The surface this binder covers, on a dienelactone hydrolase domain-containing protein from Alphaproteobacteria, is made mostly of helices and loops, with aromatic side chains set among charged ones. Nothing here is measured: the structures and binding effects are all computational predictions.

Target sequence: MTHIVLFHSILGLRPIEKQIAAQFEAAGHTVILPDLFGGQTAENYENAFAMRREINNDTIMKRATSAVDAAPATAILSGVSFGAALVGEFWSSRPQMPGALLFAGITEWMTPRRSEVKISAHIAKPDPFDDEDYFENWVNAADGPQIELYRYENAGHYFLDPSLPDYDAEAASLCMQRAKAFLAQF

Starting binder, 64 residues: MKLSKSSKKEKREKYNEELKPILVKAFKKMVKSGLIEVDNEDAIDSMSVQTILAIMRAYGFYVI

Backbone model:
Amino acid sequence: MTHIVLFHSILGLRPIEKQIAAQFEAAGHTVILPDLFGGQTAENYENAFAMRREINNDTIMKRATSAVDAAPATAILSGVSFGAALVGEFWSSRPQMPGALLFAGITEWMTPRRSEVKISAHIAKPDPFDDEDYFENWVNAADGPQIELYRYENAGHYFLDPSLPDYDAEAASLCMQRAKAFLAQF
Amino acid sequence: MKLSKSSKKEKREKYNEELKPILVKAFKKMVKSGLIEVDNEDAIDSMSVQTILAIMRAYGFYVI
Repeated sequence: MTHIVLFHSILGLRPIEKQIAAQFEAAGHTVILPDLFGGQTAENYENAFAMRREINNDTIMKRATSAVDAAPATAILSGVSFGAALVGEFWSSRPQMPGALLFAGITEWMTPRRSEVKISAHIAKPDPFDDEDYFENWVNAADGPQIELYRYENAGHYFLDPSLPDYDAEAASLCMQRAKAFLAQF
Repeated sequence: MKLSKSSKKEKREKYNEELKPILVKAFKKMVKSGLIEVDNEDAIDSMSVQTILAIMRAYGFYVI
């Protein structure tokens, strides 16, 4: 059983992130679930972008760093969309990180590349923001990490979240099953 | 009216297409406010979503 740091989506720390954390805790893991937006949330992407614009980048990074520093060196880093991209910011400072669990987004490649790292990524197909070449190039550029990229046909961007038009119950159920199986390796 | 697997796909595509203009609008507001600088503001409407996201990331704005 392992520790997980889970970074929330651009919408803020909402009931769906707590539900995801609760499922991982029920599977025997410990979840650190930082509030990167200091209690602020949004109900849709337009409001989320407006909210994000007003939050200082250094404040977000300080909060993320505090959560990561509170986790064991071998914790899994995880995130949703905005939060998935943040995982890569900790690549160089967490050389013992054994894996990453990414929802609705990926993170850019960092050096050094490490062959012991396992990455599980769960992305709608098509994604409304990132094109297919972006994901293909990401997988093809892998030189070290073992990537499992799962695609969910015609699901919404944040298909896990039942409060959004994005929601897809079948994709969400399969994604959570796969995510738990991934975490069980650690 | 026919509701089929292709109709579900079309509804998802329509919803997804509504999200791109929202991102573009957010990016334009960041440029107007001085948080992000671009060489030619008139060219923003011709930028791909991937280009917009790359510029935002370069300024530390992870959004998606």

The binder's first helix runs from the target's loops around N154 and D166, past P128 and F129, to the helix carrying F49 and R53. Its third helix meets target F129 and Y134, and its tail reaches target F82 and E89. Every mutation below is in the binder, and each mutant is built on the running best and compared with it.

Would you expect Q50->Y to destabilise the complex?

Result: No, predicted stability stays about the same. Glutamine in the third helix rests against target Y134, and so does tyrosine. Pairing the aromatic rings brings no evident advantage, so the starting design remains the running best.

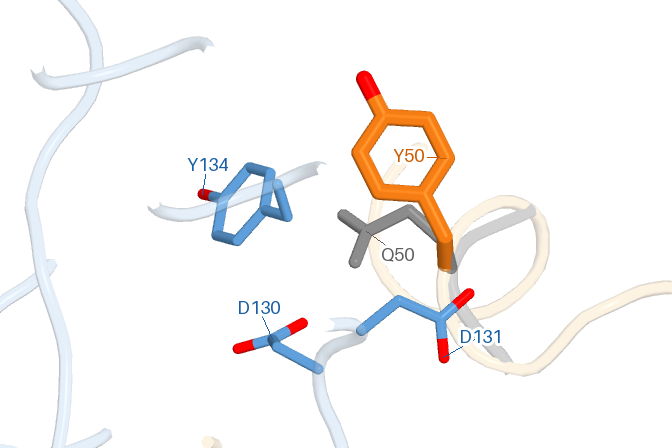
Q50->Y near target D130, D131 and Y134, with the old side chain gray, the new one orange and target residues blue. Dashes in these pictures mark polar contacts in a single prediction; the text counts only contacts that most of the models share.

Assume M30->F is introduced. Is binding predicted to drop?

Result: No, it is predicted to rise. Both side chains lie against target R53 from the first helix, but a flat ring may cover arginine better than flexible methionine does. The gain comes even though binder R12 stops packing against target D166 and binder R57 loses its hydrogen bond to target Y134. This mutant becomes the running best.

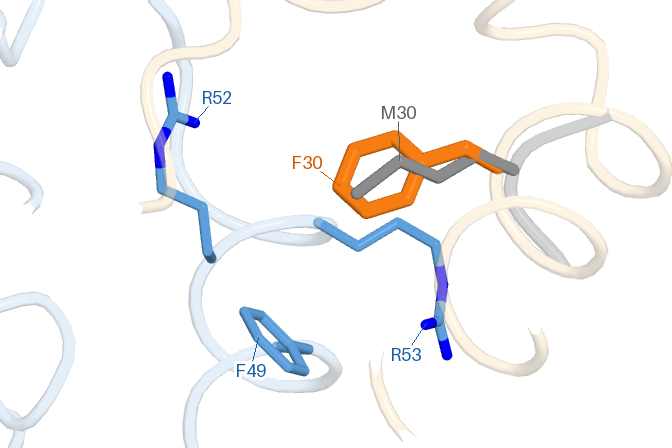
M30->F beside target F49, R52 and R53.

Does F61->Y weaken or strengthen binding?

Result: Neither; predicted binding is about steady. This tail phenylalanine touches target N57, while tyrosine touches target R52 as well. The extra contact apparently adds little, and F61 stays.

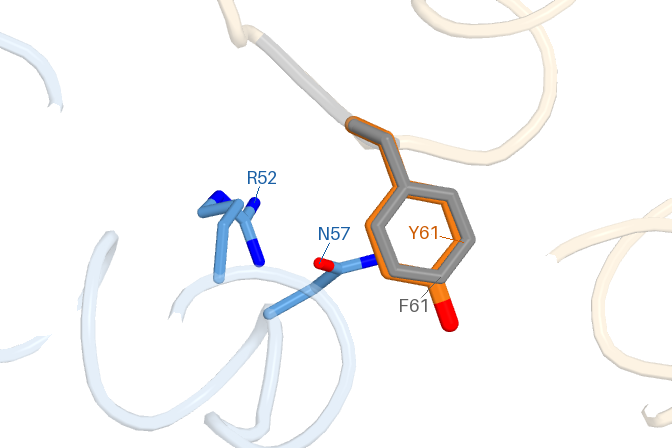
F61->Y with target R52 and N57.

What is your verdict on V49->F + Y62->F: a help, a hindrance, or neither?

Result: A large hindrance to predicted binding. In the tail, Y62 nestles against target F82, A85, L86 and E89, hydrogen bonding to E89 and, through its backbone, to target R52. Phenylalanine, lacking the hydroxyl, keeps only the F82 and A85 contacts. In the third helix, position 49 touches target F129 before and after. The loosened tail may be costly, as may the bulk at 49; the pair cannot separate them.

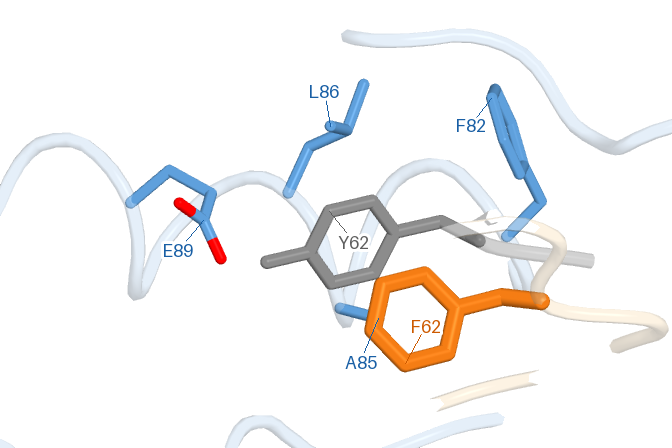
Y62->F among target F82, A85, L86 and E89.

Before Q50->L goes on the order sheet, does it hurt binding?

Result: No, it is predicted to be essentially neutral. Leucine leans on target Y134 as glutamine and tyrosine do, suggesting that this contact accepts quite different chemistries. The running best keeps Q50.

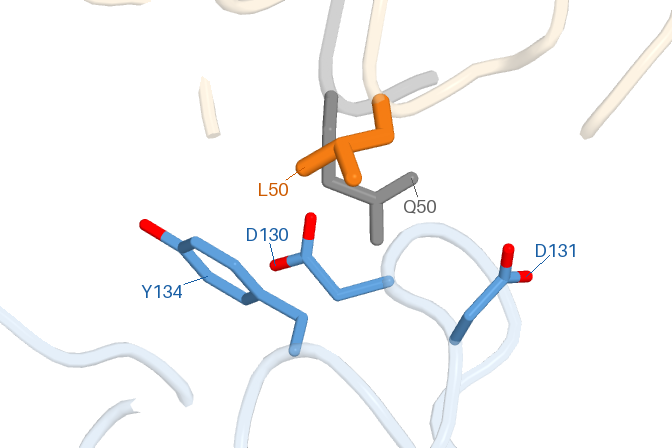
Q50->L near target D130, D131 and Y134.

Would you expect A26->M to destabilise the complex?

Result: Yes, the complex is predicted to be less stable. Alanine in the first helix sits against target F49, and methionine finds no additional partner. The likely explanation is a close fit with little room for a longer side chain, so A26 stays.

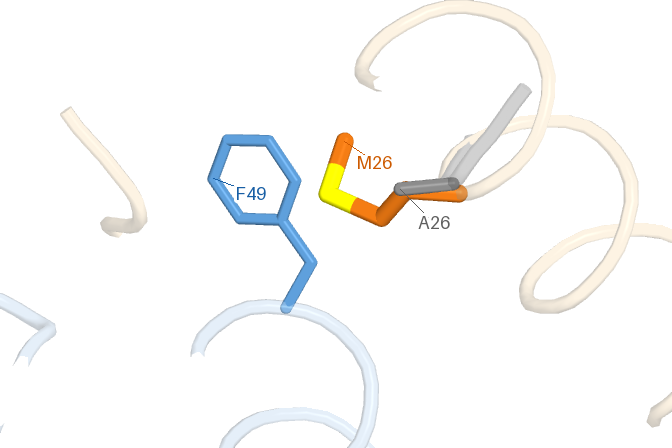
A26->M beside target F49.

Suppose we introduce K20->R. Is binding predicted to drop?

Result: No, it is predicted to stay roughly level. This first-helix lysine only grazes target P128 and D131, and arginine makes no lasting contact. Some contacts shift elsewhere, but exchanging positive side chains at the margin seems to matter little. K20 remains.

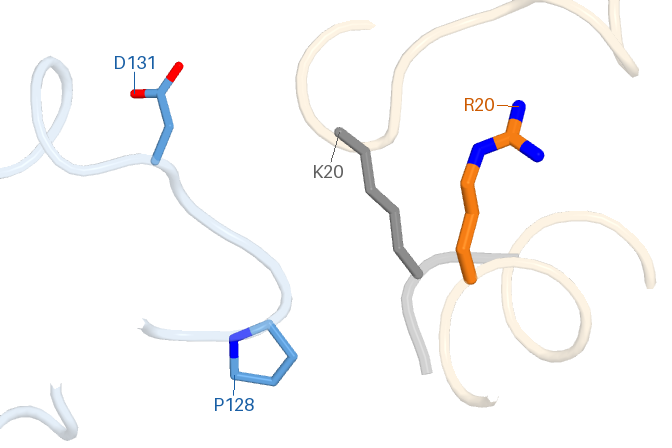
K20->R with target P128 and D131.

Does Y15->H + S33->E weaken or strengthen binding?

Result: Neither; computed binding hardly moves. Both positions lie in the first helix. Histidine preserves tyrosine's contact with target P165 and its hydrogen bond to target D166, though not the packing against D166. Where serine only brushes target R53, glutamate forms a salt bridge, but it also approaches negatively charged target E54. Gains and losses may cancel, and neither mutation is kept.

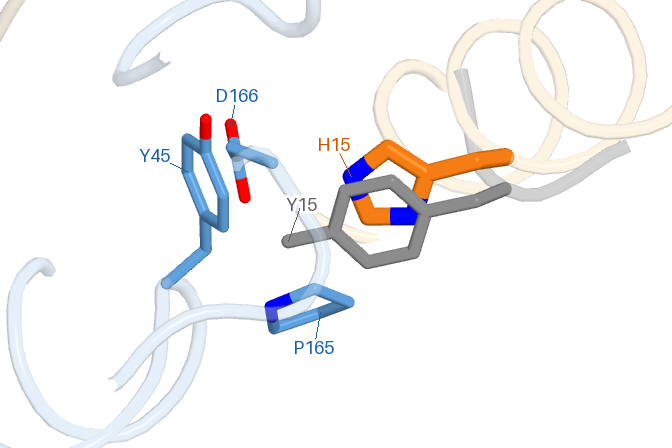
Y15->H near target Y45, P165 and D166.

How would you judge K20->A + Y62->E: a help, a hindrance, or neither?

Result: A hindrance to predicted binding. Alanine gives up only lysine's faint contacts with target P128 and D131. Glutamate at 62 retains the backbone hydrogen bond to target R52 and touches target F82 and A85, but loses L86 and E89. An acid is plausibly a poor substitute for tyrosine near acidic E89, although the mutation is not tested alone.

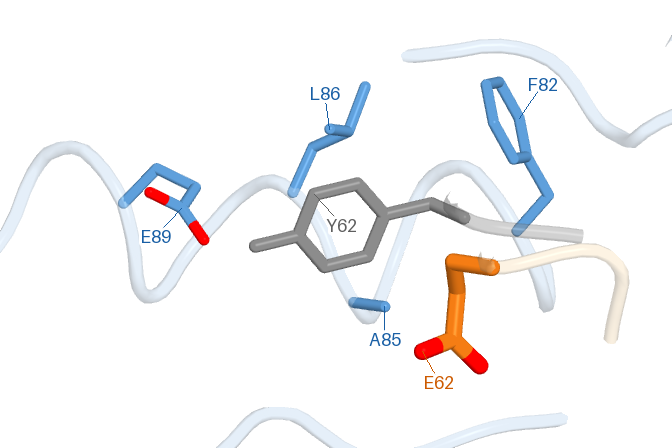
Y62->E among target F82, A85, L86 and E89.

Before we order L23->Y + K29->E, does it hurt binding?

Result: Yes, predicted binding suffers. Both first-helix positions keep their partners: 23 still meets target F49 and F129, and 29 still meets target R53, with no salt bridge from the new glutamate. Tyrosine may be too large or polar between the rings, but the contacts do not explain the loss.

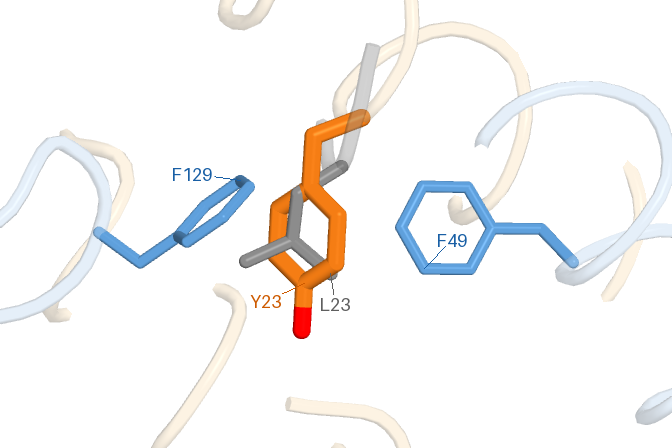
L23->Y beside target F49 and F129.

Would you expect A26->Y to destabilise the complex?

Result: Yes, predicted stability falls sharply. Tyrosine keeps alanine's contact with target F49 and reaches target R53, which gains a hydrogen bond from binder S33 but loses touch with binder L35. Together with the methionine mutant, this suggests that increasing bulk at 26 disturbs how the helices fit, even while adding contacts.

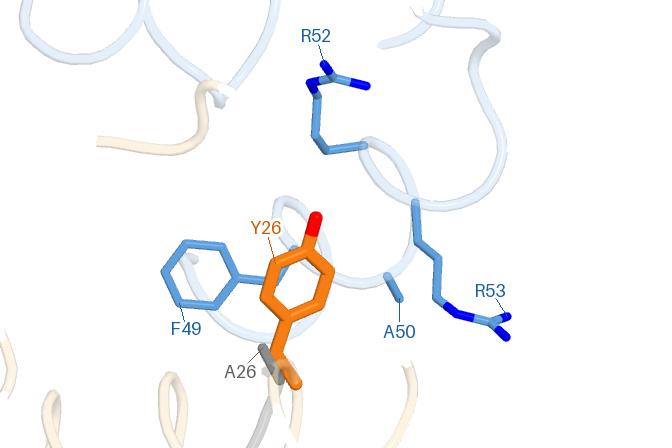
A26->Y with target F49, A50, R52 and R53.

Assume V49->E + I64->Y is introduced. Is binding predicted to drop?

Result: Yes, it is predicted to drop steeply. Glutamate loses valine's contact with target F129 and merely skims target P128. The terminal isoleucine lies against target Y45, F49 and F129; of these, tyrosine keeps only F129, while touching target H157 and hydrogen bonding to S81, F82 and D130. Binder L19 and L23 also part from target F129, and L23 from target F49. The new polar bonds apparently cannot repay the lost hydrophobic packing, though either mutation could be responsible.

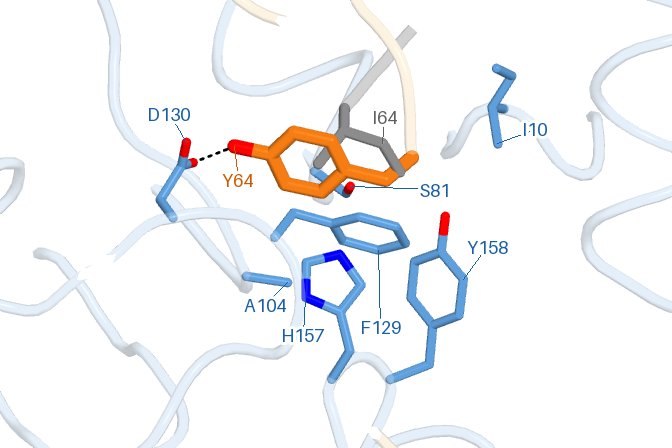
I64->Y among target I10, S81, F129, D130, H157 and Y158.

Does Y62->S + I64->Q weaken or strengthen binding?

Result: It greatly weakens predicted binding. Serine surrenders tyrosine's packing and hydrogen bonds, scarcely reaching target I10, F82 and A85. Glutamine trades isoleucine's aromatic neighbours for hydrogen bonds to target S81, F82, D130 and Y158, mostly through its backbone. Binder L19 and L23 again lose target F129. The tail seems to need nonpolar bulk, though each position's share is unknown.

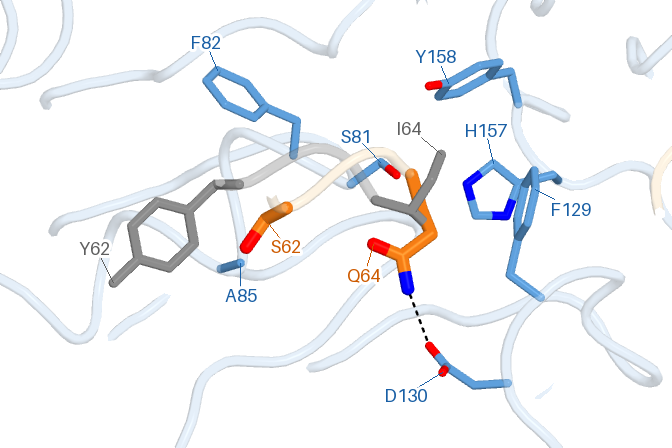
Y62->S + I64->Q near target S81, F82, A85, F129, D130 and Y158.

Your verdict on R12->E: a help, a hindrance, or neither?

Result: A hindrance, by prediction. From the first helix, arginine hydrogen bonds to the backbone of target N154, D166 and Y167 and lies along A155 and G156. Glutamate hardly touches these loops. That fits a site lined with backbone oxygens, to which a shorter, negative side chain cannot donate hydrogen bonds.

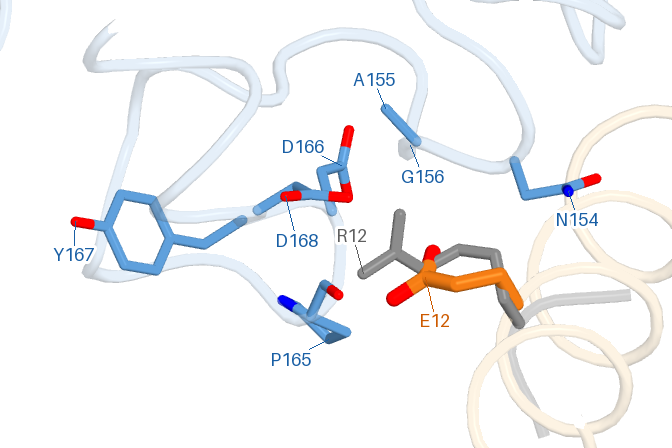
R12->E beside target N154 to G156 and P165 to D168.

Before R12->W + I22->R goes on the order sheet, does it hurt binding?

Result: Yes, predicted binding suffers badly. Tryptophan spreads over the same loops but retains only the hydrogen bond to target N154. Further along the helix, isoleucine fits against target Y45, E46 and F49, whereas arginine makes only glancing contact. Binder K25 also loses its salt bridge to target E46, and binder Y62 its backbone bond to target R52. Both mutations plausibly contribute.

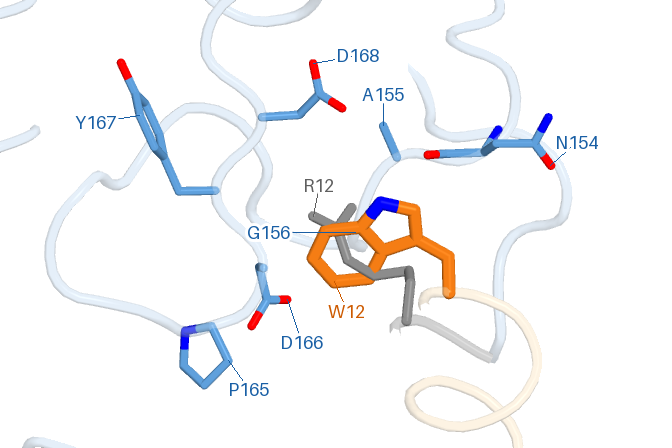
R12->W with target N154 to G156 and P165 to D168.

Would you expect A26->G + F30->Q to destabilise the complex?

Result: Yes, the modelled complex is far less stable. Glycine loses alanine's contact with target F49 and only brushes target R53. Glutamine still meets R53, but without a ring, and binder L35, F61 and I64 each shed some packing. Glycine's flexibility may also loosen the helix, though its effect cannot be separated from glutamine's.

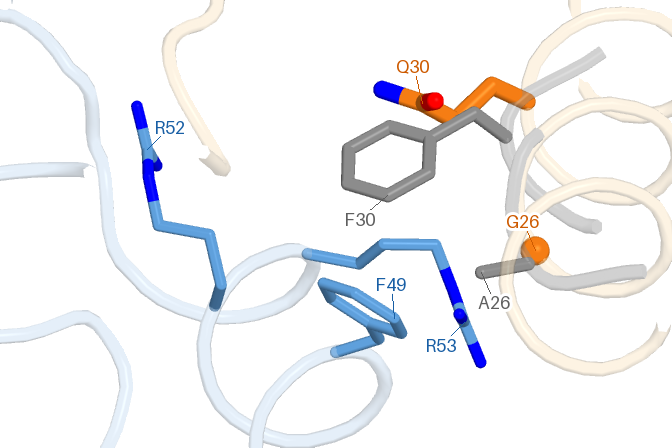
A26->G + F30->Q near target F49, R52 and R53.

Suppose we introduce A43->E. Is binding predicted to drop?

Result: No, it is predicted to stay about level. Neither residue at this second-helix position makes sustained contact with the target, which probably explains the indifference. The running best still carries only M30->F.

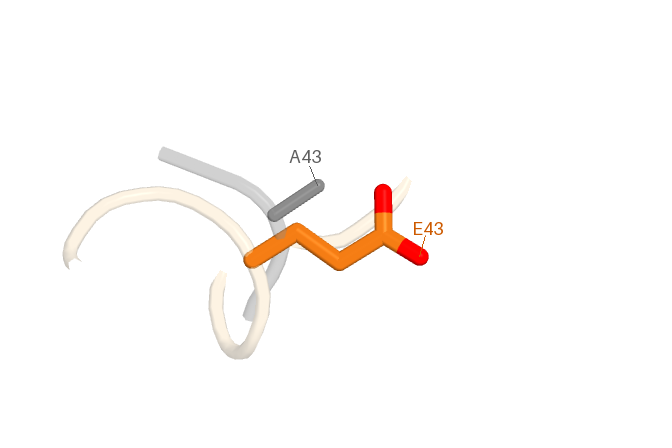
A43->E, with no target residue close enough to be drawn.

Does K29->A + V49->S weaken or strengthen binding?

Result: It strengthens predicted binding, and both mutations are kept. The smaller residues retain their partners, target R53 for position 29 and target F129 for position 49. Binder Q50 gains a hydrogen bond to the backbone of target D131, and binder R57 regains its bond to target Y134, although binder L23 loses target F129. Removing lysine may ease repulsion from R53, and serine may let the third helix settle differently, but neither can be credited alone.

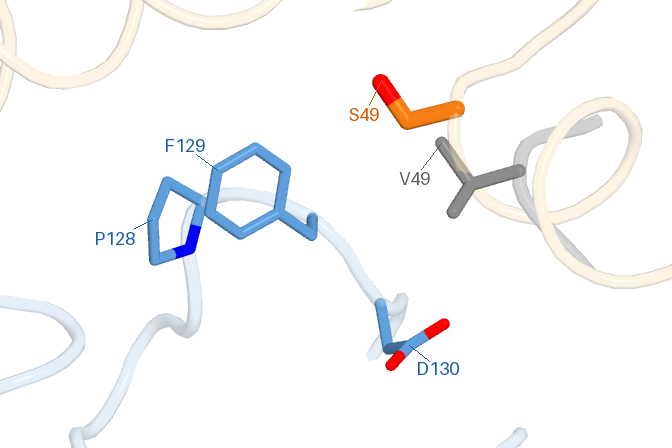
V49->S beside target P128, F129 and D130.

The best design overall carries K29->A + M30->F + V49->S. It is predicted to bind better than the start, and its interface is modelled with confidence.

Final sequence: MKLSKSSKKEKREKYNEELKPILVKAFKAFVKSGLIEVDNEDAIDSMSSQTILAIMRAYGFYVI

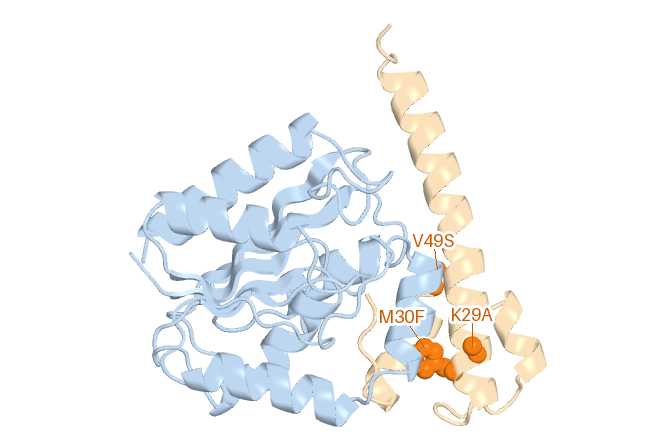
The whole final complex, with the target pale blue, the binder pale orange and the side chains that differ from the start as orange spheres.

So what does this target want from a binder? The predictions favor hydrophobic side chains at binder L19, I22, L23 and I64, covering the aromatic patch of target Y45, F49 and F129. They favor arginine at binder 12 to donate hydrogen bonds to the target's loop backbone, and tyrosine at binder 62 to lie against target F82, A85 and L86 while bonding to E89. Facing target F49 and R53, they prefer alanine at 26 and phenylalanine at 30. Small residues at binder 29 and 49 are favored as a pair, while positions 15, 20, 33, 43, 50 and 61 show some tolerance for change.

The predictions argue against bulk at binder 26 and negative charge at 12. Less directly, because the evidence comes from paired mutations, they discourage glycine at 26, charge at 22, a large or acidic residue at 49, and replacing Y62 or I64. Above all, they favor preserving the close hydrophobic fit over trading it for extra hydrogen bonds.